# Reading a Helical Binder Against a Fungal CFEM Domain

The target was an extracellular membrane protein CFEM domain-containing protein from Pleosporineae, or one domain of it. CFEM domains are small, cysteine-rich fungal domains. Every structure and every binding outcome described here was computed, not measured in the laboratory.

Target sequence: MHITLNLAAALSLLATLSFAQTYQECTATVARSDDCAAVINANACYNKFRWNAQTLTCIDGTDNVAKQKKVCACCSCVGKVMCDWATKQKFC

The binder was a minibinder of 88 residues.

Starting design: SEEEERRRLEEFARRLLEFIDRMERRHGVDKELFRGVIELAERIARGDRDVDADEDLLEFLSAFIKAILLRIPGIPEEEYERLERALQ

## How the starting design sat

The starting design used two of its helices. Helix 3 did most of the work. At one end, binder Phe60 lay against target Trp51 and Val78. Further along, Phe64 covered Ile40, Asn43, Tyr46 and Val78, and Ala67 fitted against Ile40 and Cys77. At the other end, Leu70 met Cys26, Ala28 and Ala31, while its backbone hydrogen-bonded to Arg32. The Arg71 side chain reached the backbone of Ala31 and Arg32 and also lay along Ala37 and Ile40.

Helix 2 contributed less: the backbone of Val37 hydrogen-bonded to target Asn43, and Leu40 rested on Asn47. Most of the target surface involved was helical and largely nonpolar, with asparagines and a few basic residues around it.

## The Ile40 face of helix 3 and the Asn43 edge of helix 2

The first mutant carried I68D. Ile68, on helix 3 of the binder, only grazed target Ile40. The mutation was predicted to be severely damaging, and the working design stayed as it was. No reliable pose came out of the modelling, so the new contacts cannot be read. A likely reason is that aspartate put a negative charge beside a nonpolar isoleucine, with no basic partner seen there.

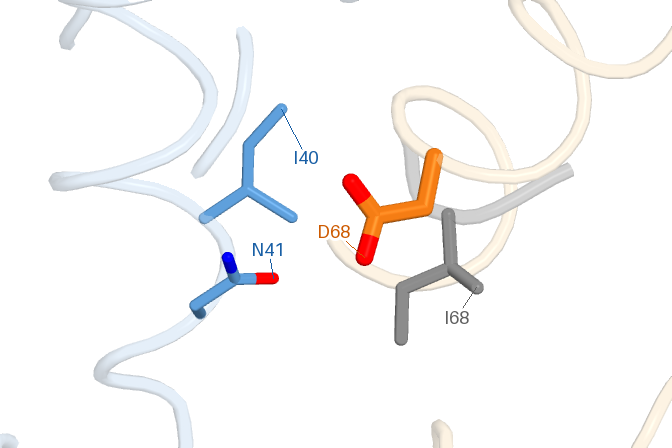
Close-up of I68D laid onto the earlier design's pose, with the old side chain in gray, the new one in orange and target Ile40 and Asn41 in blue. Dashes in these pictures mark polar contacts in a single prediction; the description keeps to bonds found in a majority of the models.

The next mutant paired L33Q with V37I, both on helix 2. Leu33 made only slight contact with target Asn43, and Val37 held the same asparagine through its backbone. Predicted binding was reduced, clearly though not drastically, and neither mutation was kept. The model did not settle on a trustworthy arrangement. With two changes made at once, the loss belongs to the pair; the contacts do not show which one mattered.

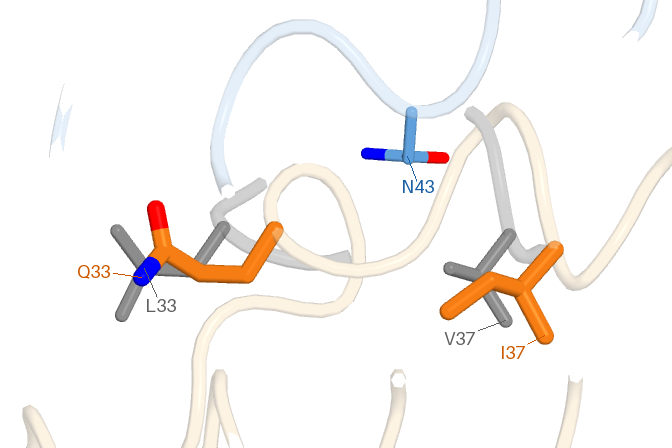
Close-up of V37I and L33Q beside target Asn43.

A67L returned to helix 3, where Ala67 sat against target Ile40 and Cys77. This mutant was predicted to bind far more weakly, so alanine remained. Again there was no dependable pose to inspect. Leucine is as nonpolar as alanine but considerably larger, so the probable problem was bulk: the space beside Ile40 and Cys77 seems to suit a small side chain.

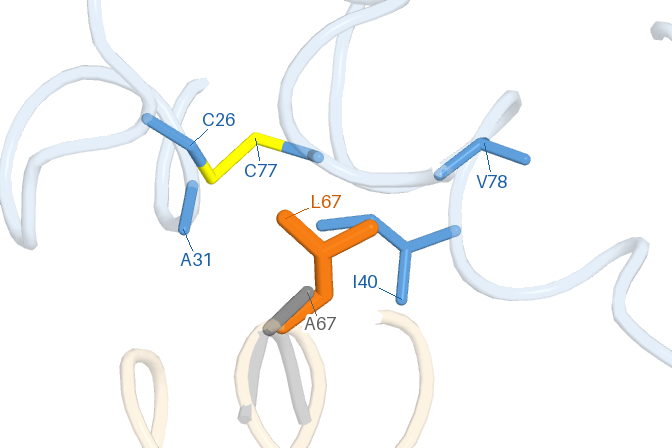
Close-up of A67L laid onto the earlier design's pose, with target Cys26, Ala31, Ile40, Cys77 and Val78 drawn.

## The Trp51–Val78 end of helix 3

F60Q and A63S were then made together. Phe60 lay against target Trp51 and Val78, while Ala63, one turn along, was just within reach of Cys77, Val78 and Gly79. The pair brought a large predicted gain, and both mutations were carried forward into the working design. Gln60 kept company with the same Trp51 and Val78, and Ser63 touched its neighbors as lightly as alanine had. The contact pattern therefore hardly explains so large an effect. One possibility is that polar side chains suited this end of the interface better, but the share due to each mutation is unknown.

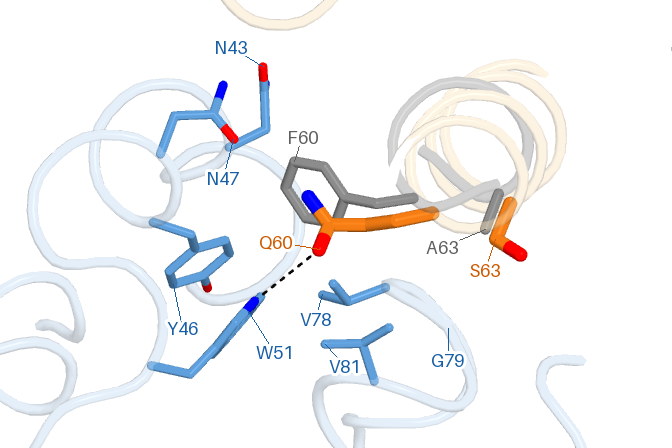
Close-up of F60Q and A63S, with target Asn43, Tyr46, Asn47, Trp51, Val78, Gly79 and Val81 drawn.

V37R went back to helix 2, at the valine whose backbone hydrogen-bonded to target Asn43. The modelled interaction became much weaker, and valine was retained. Arg37 did engage Asn43, resting on it and hydrogen-bonding to it. Elsewhere, Glu59 gained contact with Lys80 and Leu70 with Thr27. Against that, the Gly36 backbone lost a hydrogen bond to Asn43, Leu40 came away from Asn47, and Arg71 lost its bond to the Arg32 backbone. The long, charged side chain probably crowded this edge, costing more than its own new contacts returned.

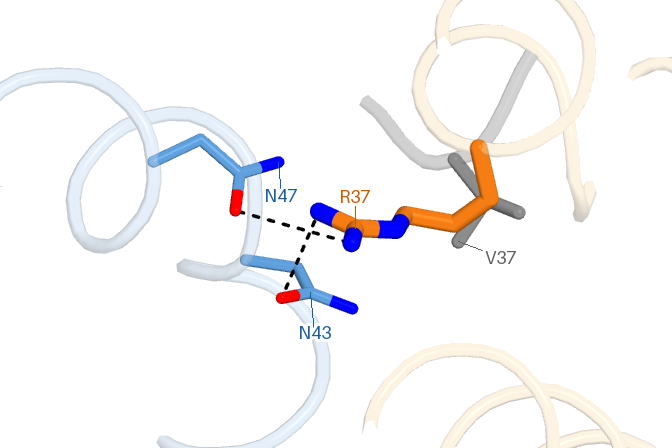
Close-up of V37R, with target Asn43 and Asn47 drawn.

Another mutant combined Q60F with P73E. It restored the original phenylalanine opposite target Trp51 and Val78, and changed a loop proline that skimmed Arg32. The result was a large predicted loss; Gln60 and Pro73 both stayed. Phe60 touched Trp51 and Val78 as before and added Val81, while Glu73 still only skimmed Arg32. More nonpolar contact at position 60 thus came with weaker predicted binding, but the second mutation prevents a firm verdict on phenylalanine.

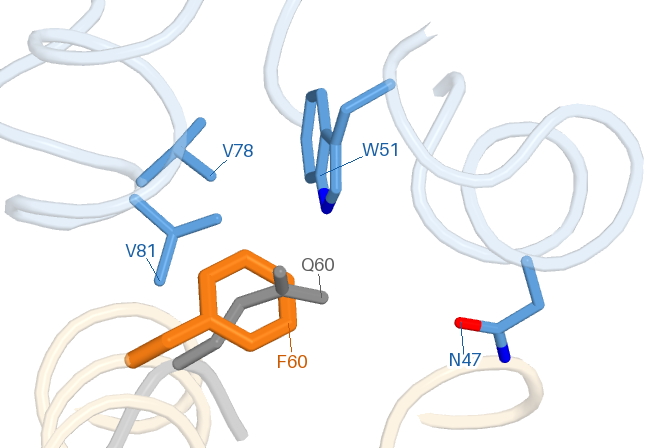
Close-up of Q60F, with target Asn47, Trp51, Val78 and Val81 drawn.

## The Asn43–Val78 groove and its surroundings

F64L addressed the large aromatic residue in the middle of helix 3, which covered target Ile40, Asn43, Tyr46 and Val78. The mutant was predicted to bind more tightly, and Leu64 entered the working design. Leucine touched fewer residues, keeping only Asn43 and Val78. In exchange, Leu57 reached Arg50 and Gln60 formed a hydrogen bond to Asn47. A smaller side chain that was still nonpolar may have fitted here with less crowding, leaving the neighbors better placed.

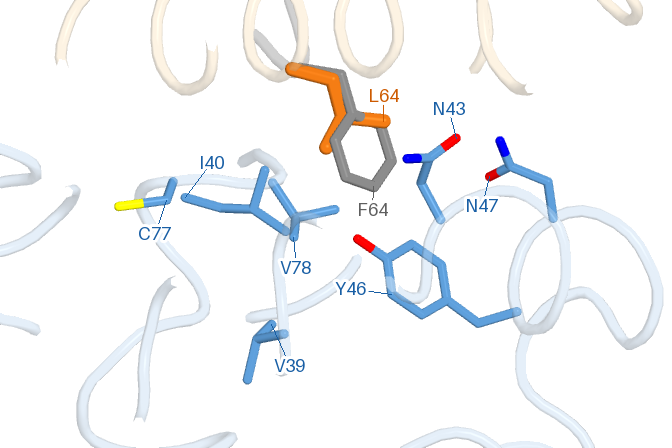
Close-up of F64L, with target Val39, Ile40, Asn43, Tyr46, Asn47, Cys77 and Val78 drawn.

S63I tested a bulky nonpolar residue where Ser63 lay lightly against target Cys77, Val78 and Gly79. It was predicted to be strongly damaging, and serine was kept. Ile63 pressed more fully on Cys77 and Gly79, and Gln60 gained contact with Trp51 and Gly79. The Val51 backbone also hydrogen-bonded to Arg50. Yet the Gln60 bond to Asn47, the Leu57 contact with Arg50 and the Arg71 bond to the Arg32 backbone all disappeared. Isoleucine's size likely disturbed the fit around it.

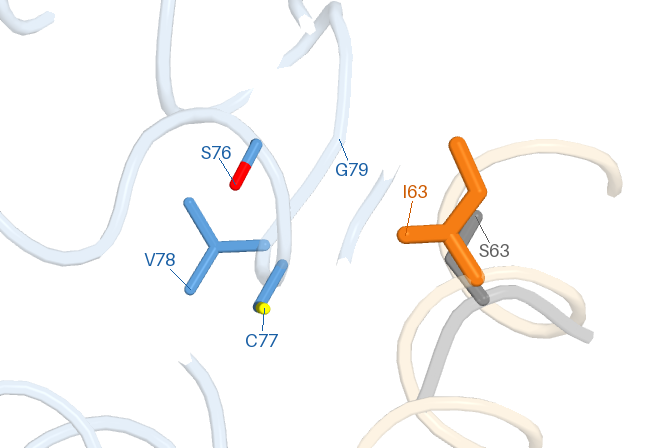
Close-up of S63I, with target Ser76, Cys77, Val78 and Gly79 drawn.

P73A changed the loop proline after helix 3 by itself. Pro73 did little more than brush target Arg32. Even so, predicted binding fell sharply, and the proline stayed. No reliable pose was obtained. The slight contact with Arg32 does not account for a loss of this size.

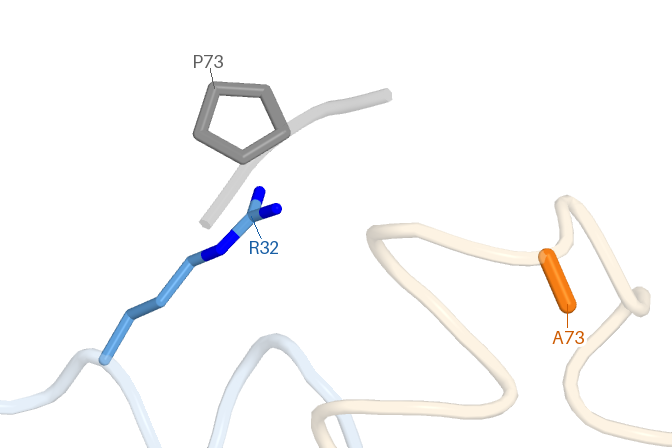
Close-up of P73A laid onto the earlier design's pose, with target Arg32 drawn.

L64S was combined with R71V. Leu64 rested on target Asn43 and Val78; the Arg71 side chain bonded to the backbone of Ala31 and Arg32 and lay against Ala31, Arg32 and Ala37. This mutant suffered a large predicted loss, and neither mutation was adopted. The binder shifted on the target. Ser64 hydrogen-bonded to Asn43 and to the Ile40 backbone, while Val71 kept contact with Ala31 and Arg32 but had no side-chain hydrogen bond to offer. Asp52 formed a salt bridge with Arg50 and Leu40 met Asn43, but Leu57 lost Arg50, Gln60 lost its bond to Asn47, and Leu70 lost Ala31. New polar contacts did not rescue the mutant, and the blame cannot be divided between the two positions.

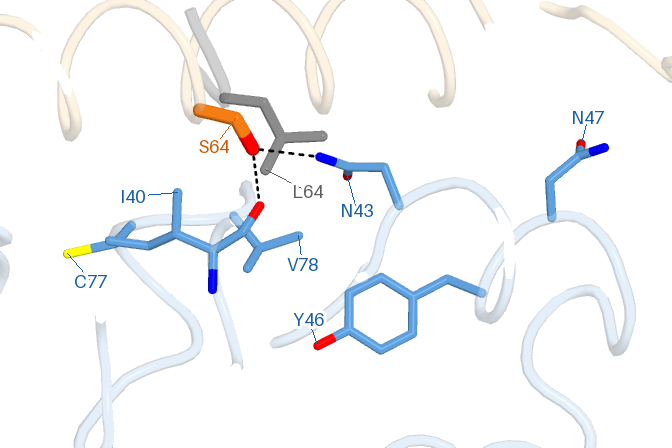
Close-up of L64S, with target Ile40, Asn43, Tyr46, Asn47, Cys77 and Val78 drawn.

L64Q then examined position 64 alone, again replacing the leucine that lay on target Asn43 and Val78. The modelled interaction got weaker, by a plain margin, so Leu64 remained. Gln64 met the same two residues. Gln60 made new contact with Trp51, including a hydrogen bond, and the Val51 backbone bonded to Arg50. Since the contacts were largely preserved, the likeliest cost was placing a polar amide where a nonpolar side chain had covered Val78.

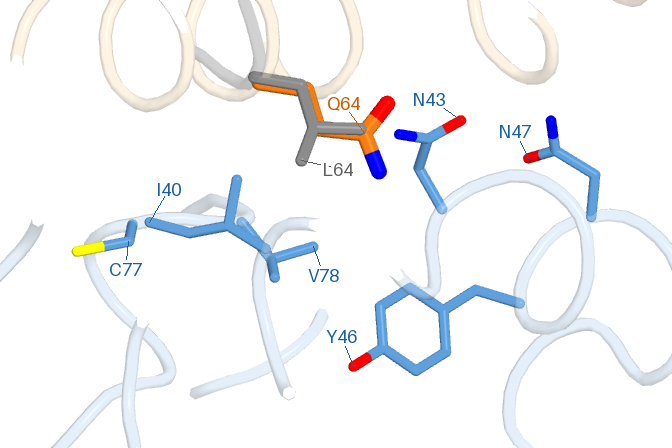
Close-up of L64Q, with target Ile40, Asn43, Tyr46, Asn47, Cys77 and Val78 drawn.

## The loop at Arg50 and the side of helix 3

V37R was tried again, now with D52V. In the working design Val37 only grazed target Asn43, and the backbone of Asp52, in a loop, hydrogen-bonded to Arg50. Together the mutations were predicted to be highly damaging, and both were left out. The binder took up a different pose in which neither new residue held a steady contact with the target. Arginine at position 37 had already fared badly alone, so the separate effect of D52V remains unclear.

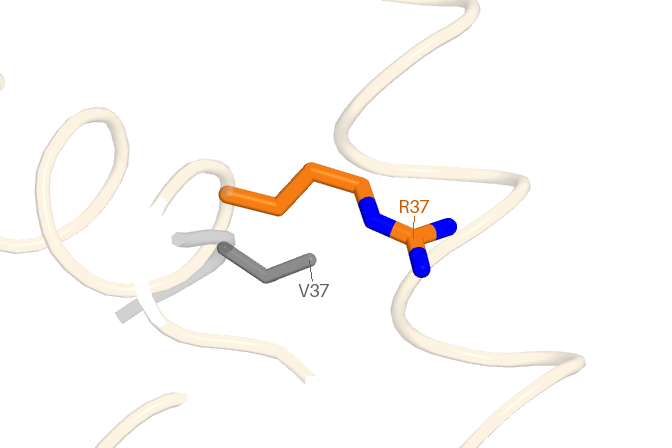
Close-up of V37R with the old binder laid onto the new pose, where no target residue is close enough to be drawn.

S63E and I68K placed two charged residues on helix 3. Ser63 lay lightly by target Cys77, Val78 and Gly79, and Ile68 rested on Ile40. The modelled interaction was greatly weakened, and the working design did not change. Glu63 contacted Gly79; Lys68 stayed against Ile40 and hydrogen-bonded to Asn41. Leu57 lost Arg50. Charge seems a poor match for this largely nonpolar stretch, though the pair does not reveal which residue did more harm.

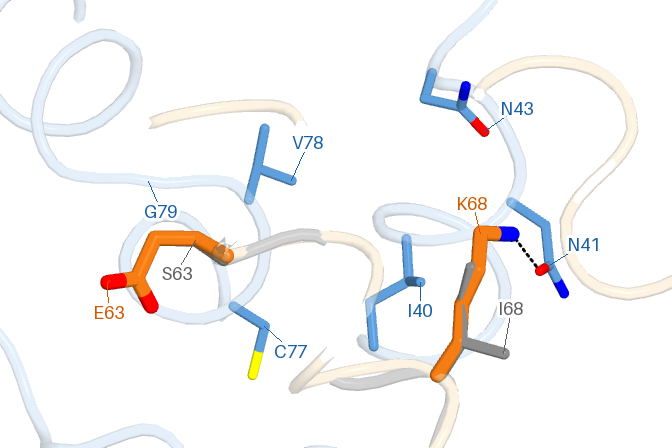
Close-up of S63E and I68K, with target Ile40, Asn41, Asn43, Cys77, Val78 and Gly79 drawn.

## The Ala44 contact and the Lys80 corner

G36P altered helix 2 next to Val37. Gly36 had only slight contact with target Asn43 and Ala44. Predicted binding improved, and proline joined the working design. Pro36 settled against Ala44. The Glu59 side chain hydrogen-bonded to the Lys80 backbone, Gln60 reached Val81 and Leu70 reached Thr27, while Leu57 gave up Arg50. Proline's nonpolar surface, absent in glycine, plausibly suited Ala44.

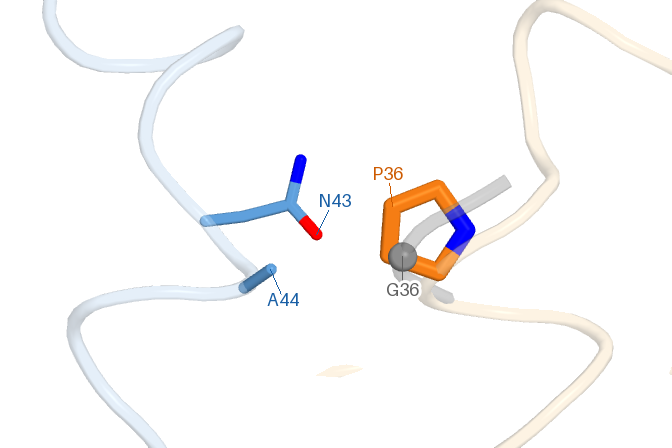
Close-up of G36P, with target Asn43 and Ala44 drawn.

L64R and P73E were introduced together, at the leucine on target Asn43 and Val78 and the proline skimming Arg32. A large predicted loss followed, and both original residues stayed. There was no pose firm enough to interpret. Arginine's charge and length would be an awkward replacement for leucine beside Val78, but P73E may have contributed as well.

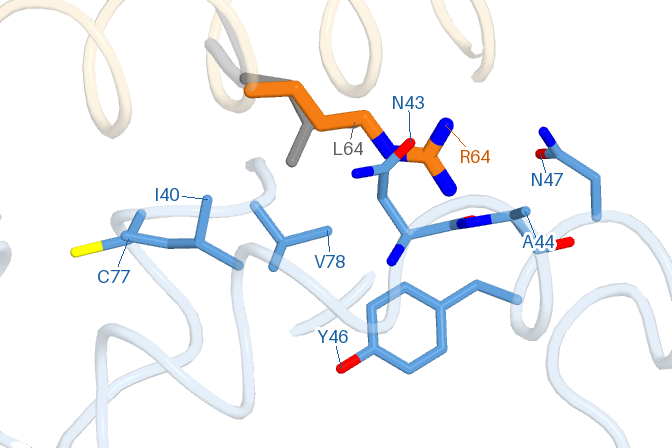
Close-up of L64R laid onto the earlier design's pose, with target Ile40, Asn43, Ala44, Tyr46, Asn47, Cys77 and Val78 drawn.

E59Y was paired with I68V. The Glu59 side chain hydrogen-bonded to the backbone of target Lys80, and Ile68 grazed Ile40. This mutant was predicted to bind much more weakly, and neither mutation was accepted. Without a dependable pose, the contacts give no explanation. Tyrosine removed an acidic group near a lysine, which may have hurt, but the valine cannot be excluded.

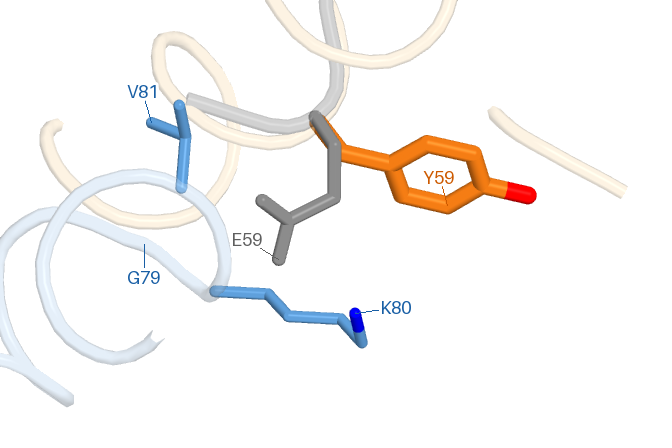
Close-up of E59Y laid onto the earlier design's pose, with target Gly79, Lys80 and Val81 drawn.

The best design overall was therefore the one carrying F60Q, A63S, F64L and G36P, with a large predicted gain over the start and a confidently modelled interface.

Final design: SEEEERRRLEEFARRLLEFIDRMERRHGVDKELFRPVIELAERIARGDRDVDADEDLLEQLSSLIKAILLRIPGIPEEEYERLERALQ

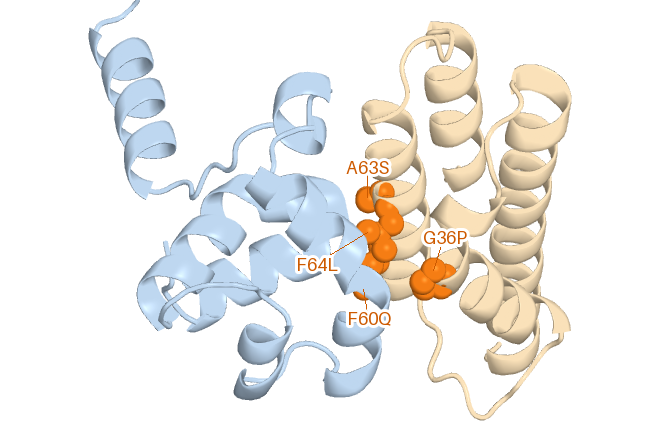
The whole final complex, with the target in pale blue, the binder in pale orange and the side chains that differ from the start as orange spheres.

## What this target wants from a binder

The predictions favor a helix 3 that is nonpolar at its center and selectively polar toward its ends. Position 64 carried the middle, against target Asn43 and Val78. Leucine was preferred there to phenylalanine and to glutamine; serine and arginine also failed, though only alongside other mutations.

Position 67 favored a small residue against Ile40 and Cys77. At position 68, isoleucine is the safest choice: aspartate failed alone, and lysine and valine failed in pairs. Position 63 favored small serine over isoleucine, with glutamate doubtful.

Near Trp51, glutamine at position 60 looks favorable, although its rise and its reversal were both tested with a second mutation. At the Lys80 corner, glutamate at 59 is worth keeping, with similar caution. Leu70 and Arg71 anchored the far end, one with a nonpolar side chain and the other by bonding to target backbone; Leu70 was never varied, and Arg71 only in a pair.

On helix 2, proline at 36 was favored against Ala44, while arginine at 37 was best avoided. Pro73 should stay, even though its contacts do not say why.

More contact did not reliably mean better predicted binding. Bulk at 63 and arginine at 37 both added contacts and lost, whereas leucine at 64 touched fewer residues than phenylalanine and won.